Biochemist: What surface of the target does the binder cover?

Structural biologist: The target is a Mut7-C RNAse domain-containing protein from the bacterial candidate phyla, possibly just one domain of it. The nanobody is modelled against a patch of helices, loops and a short strand, where aromatic and basic side chains mingle. Every structure and binding outcome here is a computer prediction, with nothing measured.

Biochemist: The target sequence is: MPNRKRSPAFVADAMLGKLTRWLRLLGAKVFFSESKNDDDAIKQAVKEKAVLLTRNEALAQKAGDYAKTVLFKTNDSFEQLRIVMRKFGLKANGAQSFALCPKCGGKIKRIVKAKVESRVFPRVFEQQRLFWACGKCKQIYWKGSHFKKITKKLEAIKRNASNRKTK

The starting nanobody, numbered sequentially rather than by an antibody scheme, is: QVQLQESGGGLVQAGGSLRLSCTYSGQTRNINELGWFRQAPGKERETVATIFVDKGKAQYADAVKGRFTISRDNAKDTVYLEMNSLKPEDTAVYYCASGSRGVLELGTLNWGQGTQVTVSS

Structure prediction before any mutation:
């Protein structure tokens, strides 16, 4: 079977919670490290053959011989996302389809609307037609009123990443 | 994330009263709705009462109208369910829930662990 190269897995430290949720939404596997011990993040990156994401310069320097590492100089999670998407060719491949659970990284699938009636607020049930559920943590998701705006931003990043190689 | 912790459940005789409390913490600024749900043995989880954070408007399931009151204390980040005139059919695990749109502008629900209410006849 033909195999497309998929994005690598990532290890993200505790400072990168928003970035982690963005990456999971795009389908990237992210191990979120809550440990304050730098060695734990490096060990996990080596174990999982994952790219280490951090804002901590000392951690990045320590990890450099053991795991591929991206050091962010910005606190802006959207700019961090841009950097990762460009470096690893991540696509905003229909963020509307929810590849992975932003909360836990588990697999998400559509759930029939009728099955969530008792598990969401009545107003949400009335207003929303489509729902998704995580098979691991059971979190139910739906697309909020600003989701289209975020999707448009993600499409812009995808287009820019695609254009970089022609230069 | 929003963390939710319920308390105040217990055993009560029919006709009695209980007050449930739910404290919420974490990324609470994006919460736009809070509520109580319940699940009786062998039944599906169902809505009991909800309250909008910004206007304080409450909504109730028909089965509890006039008997239950949902309220919120903004200073304590706590939502309450006052349960009066309790009936054996109110026996259930009661769950606190929050609705947010701060997870990448995705709507999400967060759940507490639940507190048992048992109403004896």
């Amino acid at each position: 079977m033909p195999n497309r190269k998929r994005s690598p897995a990532f290890v993200a430290d505790a400072m990168l919670g928003k970035l982690t949720r963005w990456l999971r939404l795009l389908g990237a596997k992210v191990f979120f490290s809550e440990s304050k011990n730098d060695d734990d993040a490096i060990k996990q990156a080596v174990k999982e053959k994952a790219v280490l994401l951090t804002r901590n310069e000392a951690l990045a320097q320590k990890a450099g011989d053991y795991a591929k590492t991206v050091l962010f100089k910005t606190n802006d999670s959207f700019e961090q996302l841009r950097i990762v998407m460009r470096k690893f060719g991540l696509k905003a491949n229909g963020a509307q389809s929810f590849a992975l659970c932003p909360k836990c990284g588990g697999k998400i699938k559509r759930i029939v609307k009728a099955k969530v009636e008792s598990r969401v607020f009545p107003r949400v049930f009335e207003q929303q037609r489509l729902f998704w559920a995580c098979g691991k943590c059971k979190q139910i998701y739906w697309k909020g009123s600003h989701f289209k705006k975020i999707t448009k931003k993600l499409e812009a990043i995808k287009r820019n990443a695609s254009n970089r190689k022609t230069k | 994330q929003v963390q939710l912790q319920e308390s105040g459940g217990g055993l009560v005789q029919a006709g009695g009263s209980l007050r449930l409390s739910c404290t919420y913490s974490g990324q609470t600024r994006n919460i736009n709705e809070l509520g109580w749900f319940r699940q009786a043995p062998g039944k599906e989880r169902e809505t009991v009462a909800t309250i909008f954070v910004d206007k304080g408007k409450a909504q109730y399931a028909d089965a509890v109208k006039g008997r239950f009151t949902i309220s919120r204390d903004n200073a304590k980040d706590t939502v309450y369910l006052e349960m009066n005139s309790l009936k054996p059919e109110d026996t259930a695990v009661y769950y606190c829930a929050s609705g947010s749109r701060g997870v990448l502008e995705l709507g999400t629900l967060n759940w507490g662990q639940g507190t048992q209410v048992t109403v004896s006849s």

Each mutant makes one swap in the parent, meaning the best design so far. Does V103L, in the binder's CDR3, favour complex formation or disfavour it?

Structural biologist: Neither; predicted formation is essentially unaffected. The starting binder has no reliable placement on the target, and lengthening valine to leucine doesn't supply one. There are no trustworthy contacts to compare, and the parent keeps V103.

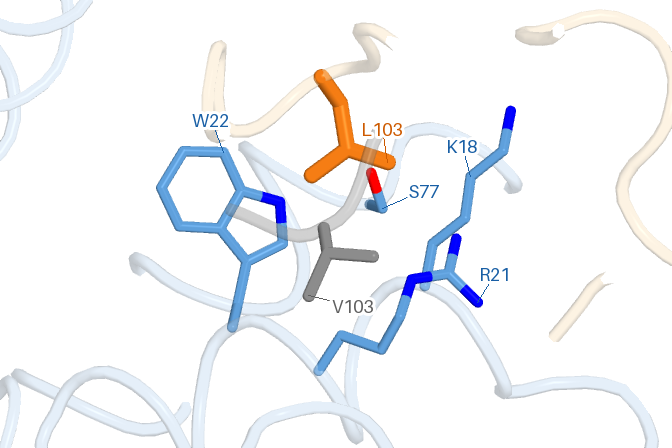
V103L near target K18, R21 and W22, with the old binder laid onto the new pose; the old side chain is gray, the new one orange and the target's residues blue. Dashes in these pictures mark polar contacts in a single prediction; the discussion ignores those that don't recur across predictions.

Biochemist: What's the binding verdict on G35Q, in CDR1?

Structural biologist: Unfavourable: weaker predicted binding. Glutamine adds a polar side chain where there was none, but neither version docks convincingly, so contacts can't explain the drop. G35 stays.

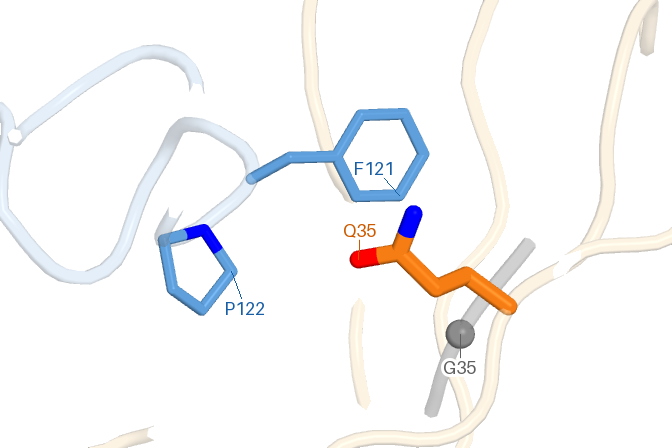
G35Q with target F121 and P122.

Biochemist: Does G99E, in CDR3, reduce the binder's hold on the target?

Structural biologist: No, the predicted hold becomes firmer, and this mutant becomes the parent. With glycine there is no dependable pose. Now E99 lies against the target's F121, V124 and W142 and forms a salt bridge with its R123. Glutamate seems suited to both jobs: its methylene groups can rest on hydrophobic side chains while its carboxylate reaches the arginine.

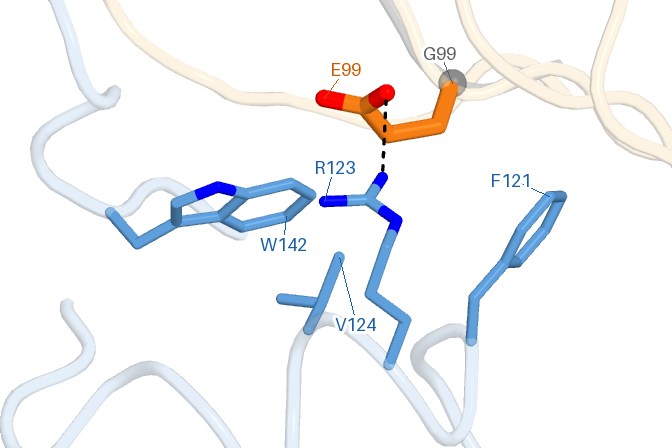
G99E with target F121, R123, V124 and W142.

Biochemist: Tell me whether E105D, further along CDR3, affects binding.

Structural biologist: It seems to: predicted binding improves, so D105 is carried forward. E105 makes a backbone-to-backbone hydrogen bond with target G144 and leans on H146 and I150. D105 keeps that bond, sits against G144 and H146, and adds hydrogen bonds to the backbone of S145 and H146, while the binder's L104 takes up contact with I150. A target helix begins here, and the shorter acid probably places its carboxylate well for capping the exposed backbone amides.

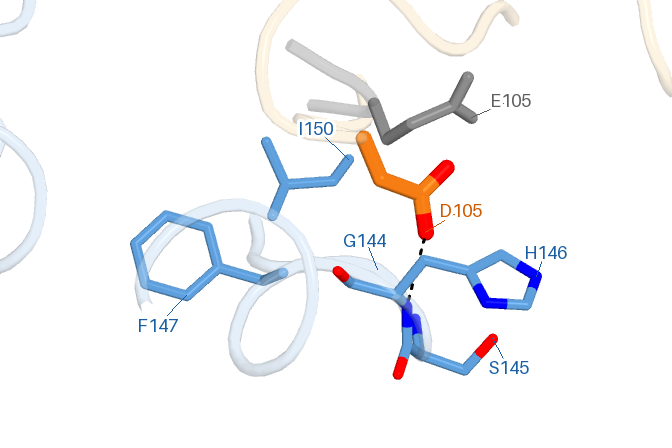
E105D with target G144, S145, H146 and I150.

Biochemist: After L34E, in CDR1, does the binder attach better than before?

Structural biologist: No, it is predicted to attach about as before. Leucine and glutamate both only graze target F121, which may be why such different chemistry matters so little. The binder's T50 gains contact with F121, without evident benefit. The parent keeps L34.

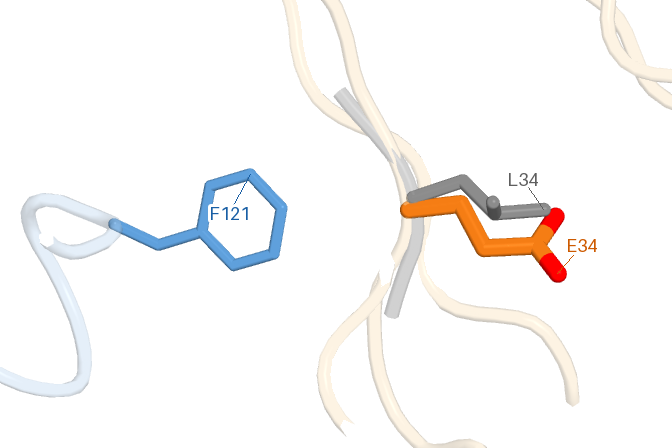
L34E with target F121.

Biochemist: Is complex formation favoured or disfavoured by E99L?

Structural biologist: Disfavoured, in the prediction. Leucine still rests on target F121 and W142, but it has no charge to pair with R123, and the salt bridge goes. Hydrophobic contact alone apparently doesn't replace what glutamate offers, so E99 stays.

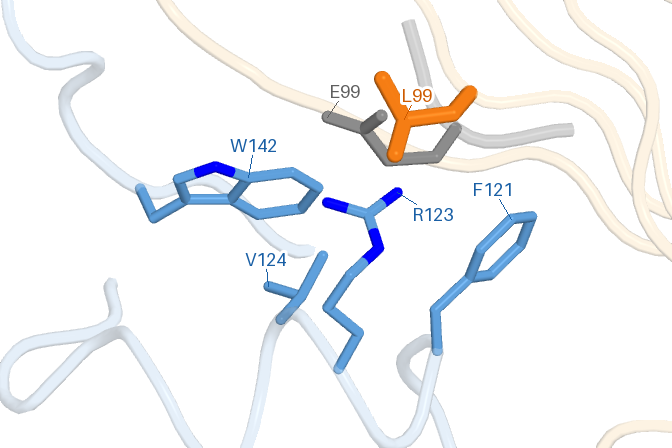
E99L with target F121, R123 and W142.

Biochemist: And the verdict on Q27V, in CDR1?

Structural biologist: Indifferent: no real change in predicted binding. Q27 just brushes target R21, and valine makes no consistent contact with the target. So marginal a touch seems to cost little when it goes. The parent is unchanged.

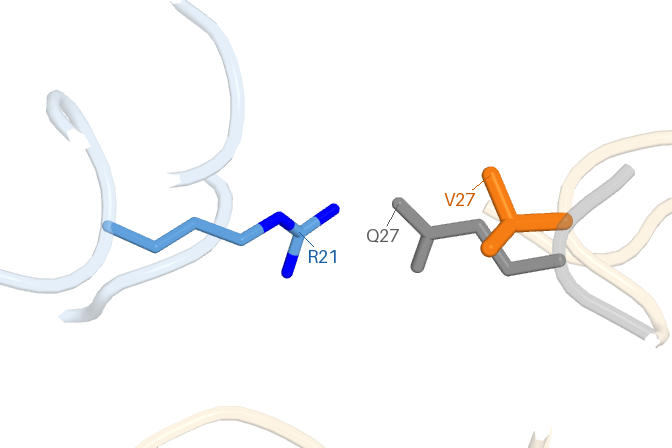
Q27V with target R21.

Biochemist: Does E99D loosen the binder's hold?

Structural biologist: Yes, the modelled hold is reduced. Aspartate keeps the negative charge and the contacts with target F121 and W142, yet the salt bridge to R123 is lost. Being one methylene shorter, it presumably can't reach. The binder's T50 picks up F121 without making up the difference, and E99 is retained.

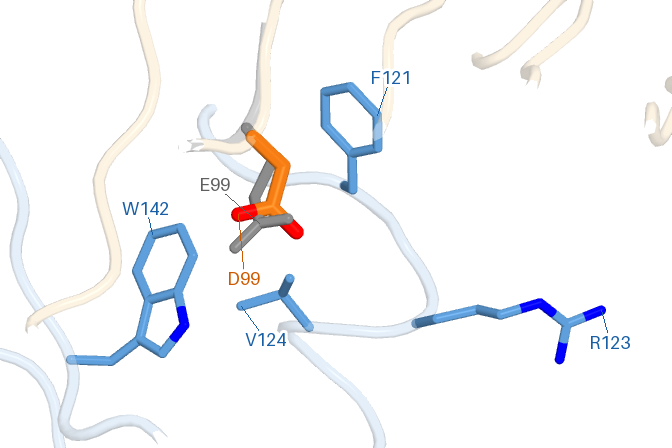
E99D with target F121, R123 and W142.

Biochemist: Does D105L have any effect on binding?

Structural biologist: It seems to: predicted binding weakens sharply. Leucine still touches target H146, but the hydrogen bonds to the backbone of G144, S145 and H146 all disappear. The neighbours shift too: the binder's V103 leaves target K18 and W22 for P102, and its R101 moves onto H146. I infer that the polar contacts at 105 help seat this whole stretch of CDR3, so removing them costs more than a local interaction. D105 stays.

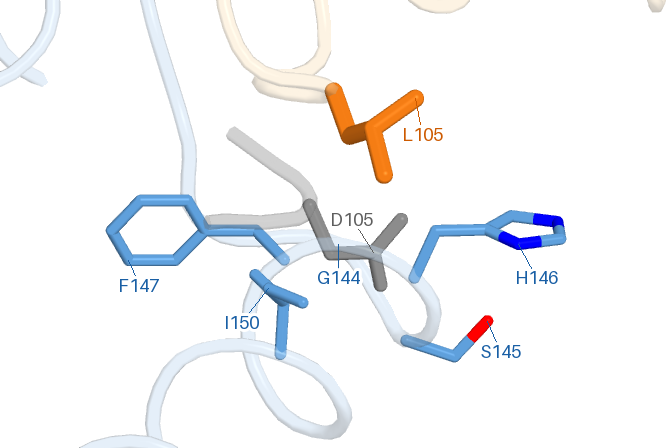
D105L with target G144, S145 and H146.

Biochemist: With G107Y, also in CDR3, does the binder attach better?

Structural biologist: Yes, it is predicted to attach better, and this is the new parent. Glycine offers only a backbone-to-backbone hydrogen bond with W142, on the target's strand. Tyrosine preserves it and also lies against W142 and G144, so the likely gain is added packing around an existing bond. Elsewhere, the binder's T50 meets F121 and its R101 no longer sits close to the like-charged R123, either of which may contribute.

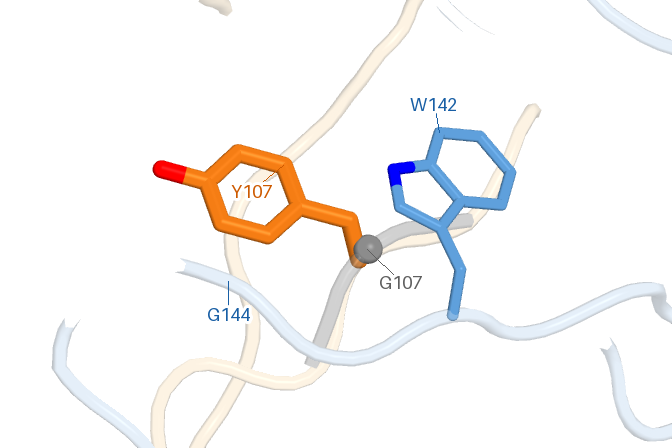
G107Y with target W142 and G144.

Biochemist: Does T108S, next door, favour or disfavour the complex?

Structural biologist: Neither; its predicted formation is about the same. T108 hydrogen-bonds to target Q139 and the backbone of I140, and rests on Y141. Serine touches Q139 and Y141 without those bonds, which suggests they are dispensable, at least with a small polar replacement. The parent keeps T108.

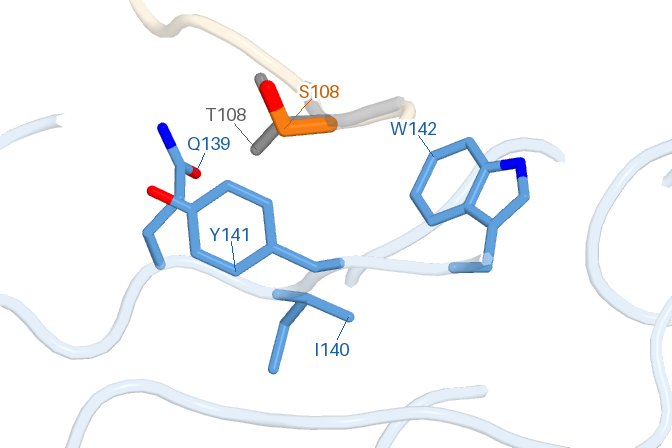
T108S with target Q139, I140 and Y141.

Biochemist: What's the verdict on E33A, in CDR1?

Structural biologist: Indifferent: predicted binding hardly changes. E33 contacts target F121 and forms a salt bridge with R123. Alanine keeps the first and loses the second, and the binder's A97 also comes away from F121. The contacts don't explain why this is tolerated, though E99 may be partner enough for R123. Salt bridges to the same arginine need not be equally valuable. E33 remains.

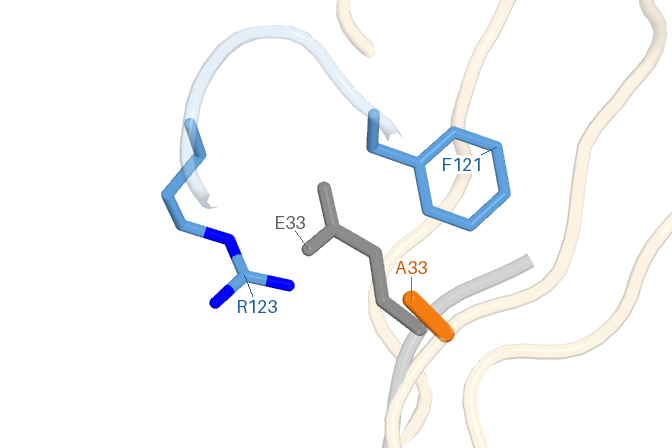
E33A with target F121 and R123.

Biochemist: Does L104M, in CDR3, reduce the hold on the target?

Structural biologist: No, the computed hold becomes firmer, and M104 joins the parent. Leucine sits among the target's helical residues W22, L25, F147 and I150. Methionine keeps W22, L25 and F147, and trades I150 for T151 and L154. Its longer, flexible, unbranched side chain probably extends further into this largely hydrophobic pocket.

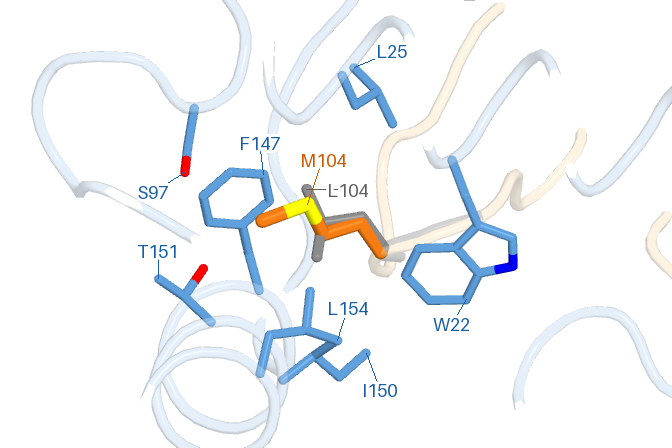
L104M with target W22, L25, F147, I150, T151 and L154.

Biochemist: Tell me whether L34F affects binding.

Structural biologist: It doesn't appear to, in the prediction. Phenylalanine skims target F121 just as leucine does, with no substantial packing between the rings. Taken with L34E, that suggests position 34 is too peripheral for charge or bulk to matter much. L34 stays.

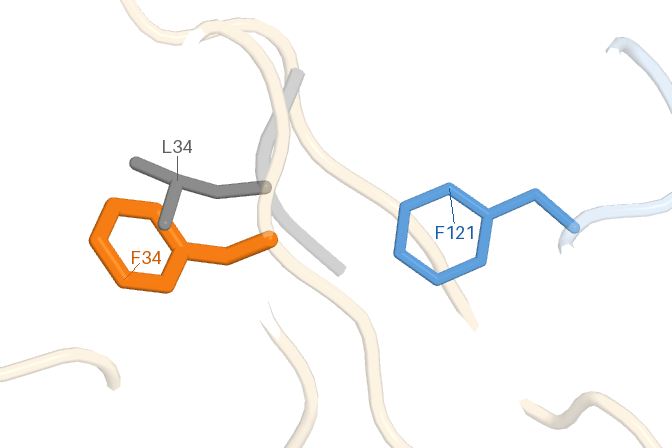
L34F with target F121.

Biochemist: After N32R, in CDR1, does the binder attach any better?

Structural biologist: No, the model has it attaching about as before. N32 makes only glancing contact with target R123, and arginine puts a positive charge near that positive residue. Repulsion might be expected, but no clear penalty shows, perhaps because both long side chains can move. The parent keeps N32.

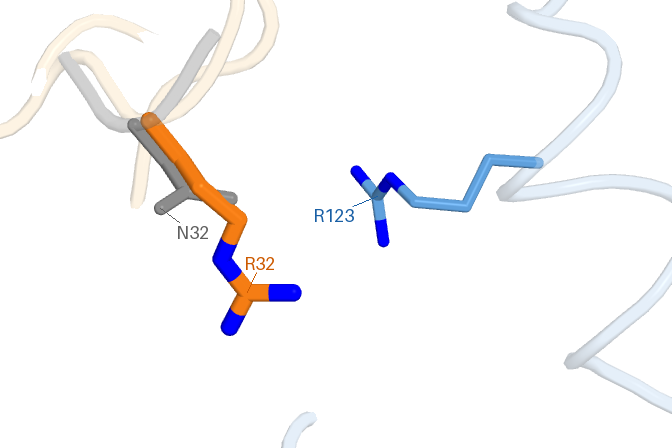
N32R with target R123.

Biochemist: Is complex formation favoured or disfavoured by E99G in the current parent?

Structural biologist: Strongly disfavoured, by the prediction. Going back to glycine removes the side chain that lies on target F121 and W142 and pairs with R123, and the binder no longer finds a reliable pose. Even with D105, Y107 and M104 present, the interface seems to depend on this anchor. E99 is kept.

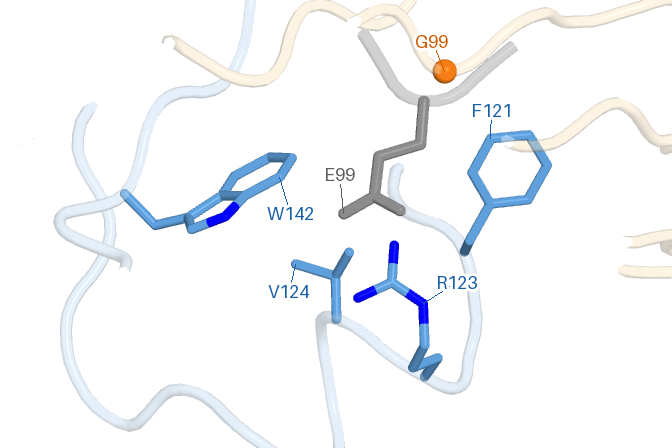
E99G with target F121, R123 and W142.

Biochemist: What's the binding verdict on Y107T?

Structural biologist: Unfavourable: much weaker predicted binding. Threonine still touches target W142, but loses both the contact with G144 and the backbone hydrogen bond to W142. Even glycine makes that bond, so small size alone is unlikely to be the cause. Threonine's branching next to the backbone may disturb the pairing with the target's strand. Y107 stays.

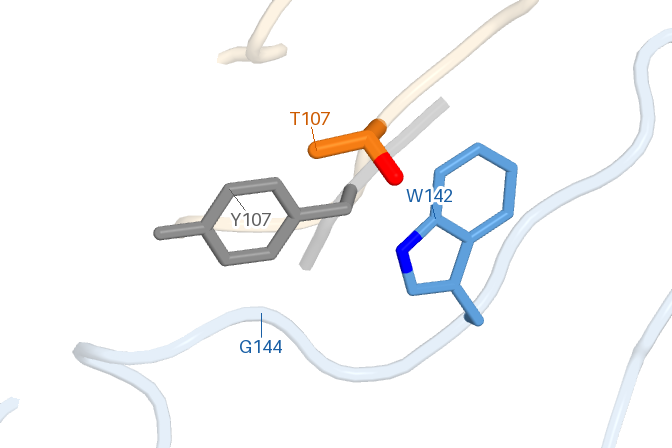
Y107T with target W142 and G144.

Biochemist: Does T108I weaken the binder's hold?

Structural biologist: Yes, the predicted hold is reduced, and T108 is retained. Isoleucine touches target Q139 and Y141 but gives up the hydrogen bonds to Q139 and I140; the binder's M104 gains contact with I150. Serine loses those same bonds without a penalty, so their loss is not a sufficient explanation. More likely, a bulkier, nonpolar side chain fits poorly against this partly polar strand.

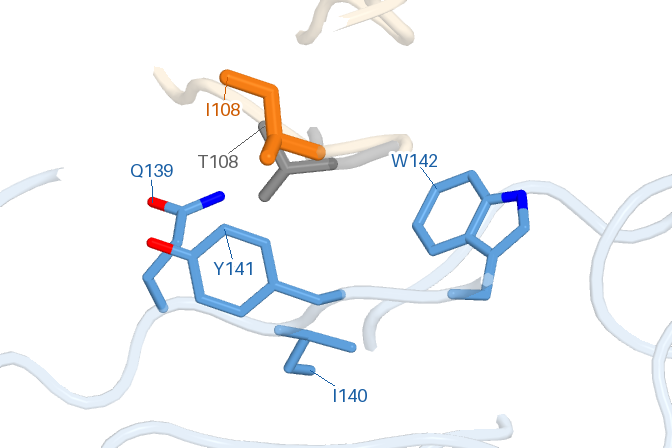
T108I with target Q139, I140 and Y141.

Biochemist: Which design comes out best overall?

Structural biologist: The one carrying G99E, L104M, E105D and G107Y, all in CDR3. It is predicted to bind far better than the start, and its interface is modelled with confidence. Its sequence is: QVQLQESGGGLVQAGGSLRLSCTYSGQTRNINELGWFRQAPGKERETVATIFVDKGKAQYADAVKGRFTISRDNAKDTVYLEMNSLKPEDTAVYYCASESRGVMDLYTLNWGQGTQVTVSS

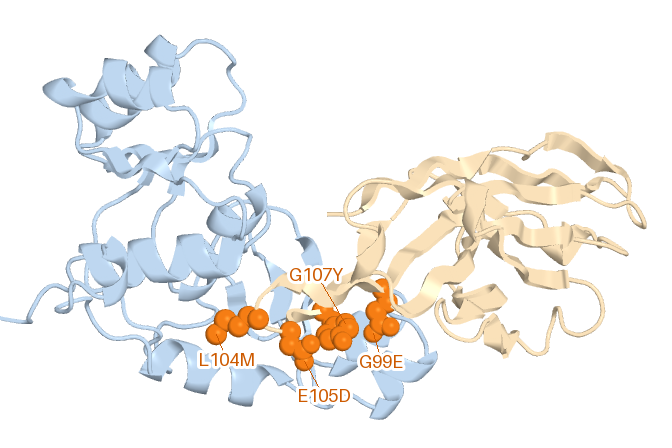
The final complex, with the target pale blue, the binder pale orange and the side chains that differ from the start as orange spheres.

Biochemist: So what does this target want from a binder?

Structural biologist: The predictions favour an interface carried mainly by CDR3. At binder position 99 they favour glutamate, long enough to lie on target F121 and W142 and still reach R123. At 104 they favour a long, flexible hydrophobic side chain, methionine, among target W22, L25, F147 and L154. Position 105 does best with aspartate, a short acid that bonds to the backbone of target S145 and H146. Position 107 does best with tyrosine, which covers target W142 and G144 while keeping the backbone pairing. At 108, a small polar residue, threonine or serine, suits the strand.

Other binder residues complete the modelled interface: L106 against target L25, F98, Y141, K143 and F147, and L109 and the framework's F37 against V120 and F121. No mutant tests them, so their importance is inferred from contacts alone.

The predictions argue against glycine, leucine or aspartate at 99, leucine at 105, threonine at 107 and isoleucine at 108, and, less certainly without a reliable pose, glutamine at 35. The swaps at CDR1 positions 27, 32, 33 and 34 make little predicted difference. What the predictions favour most is keeping the glutamate anchored at R123 and the backbone hydrogen bonds along target W142 to H146, with close packing around them.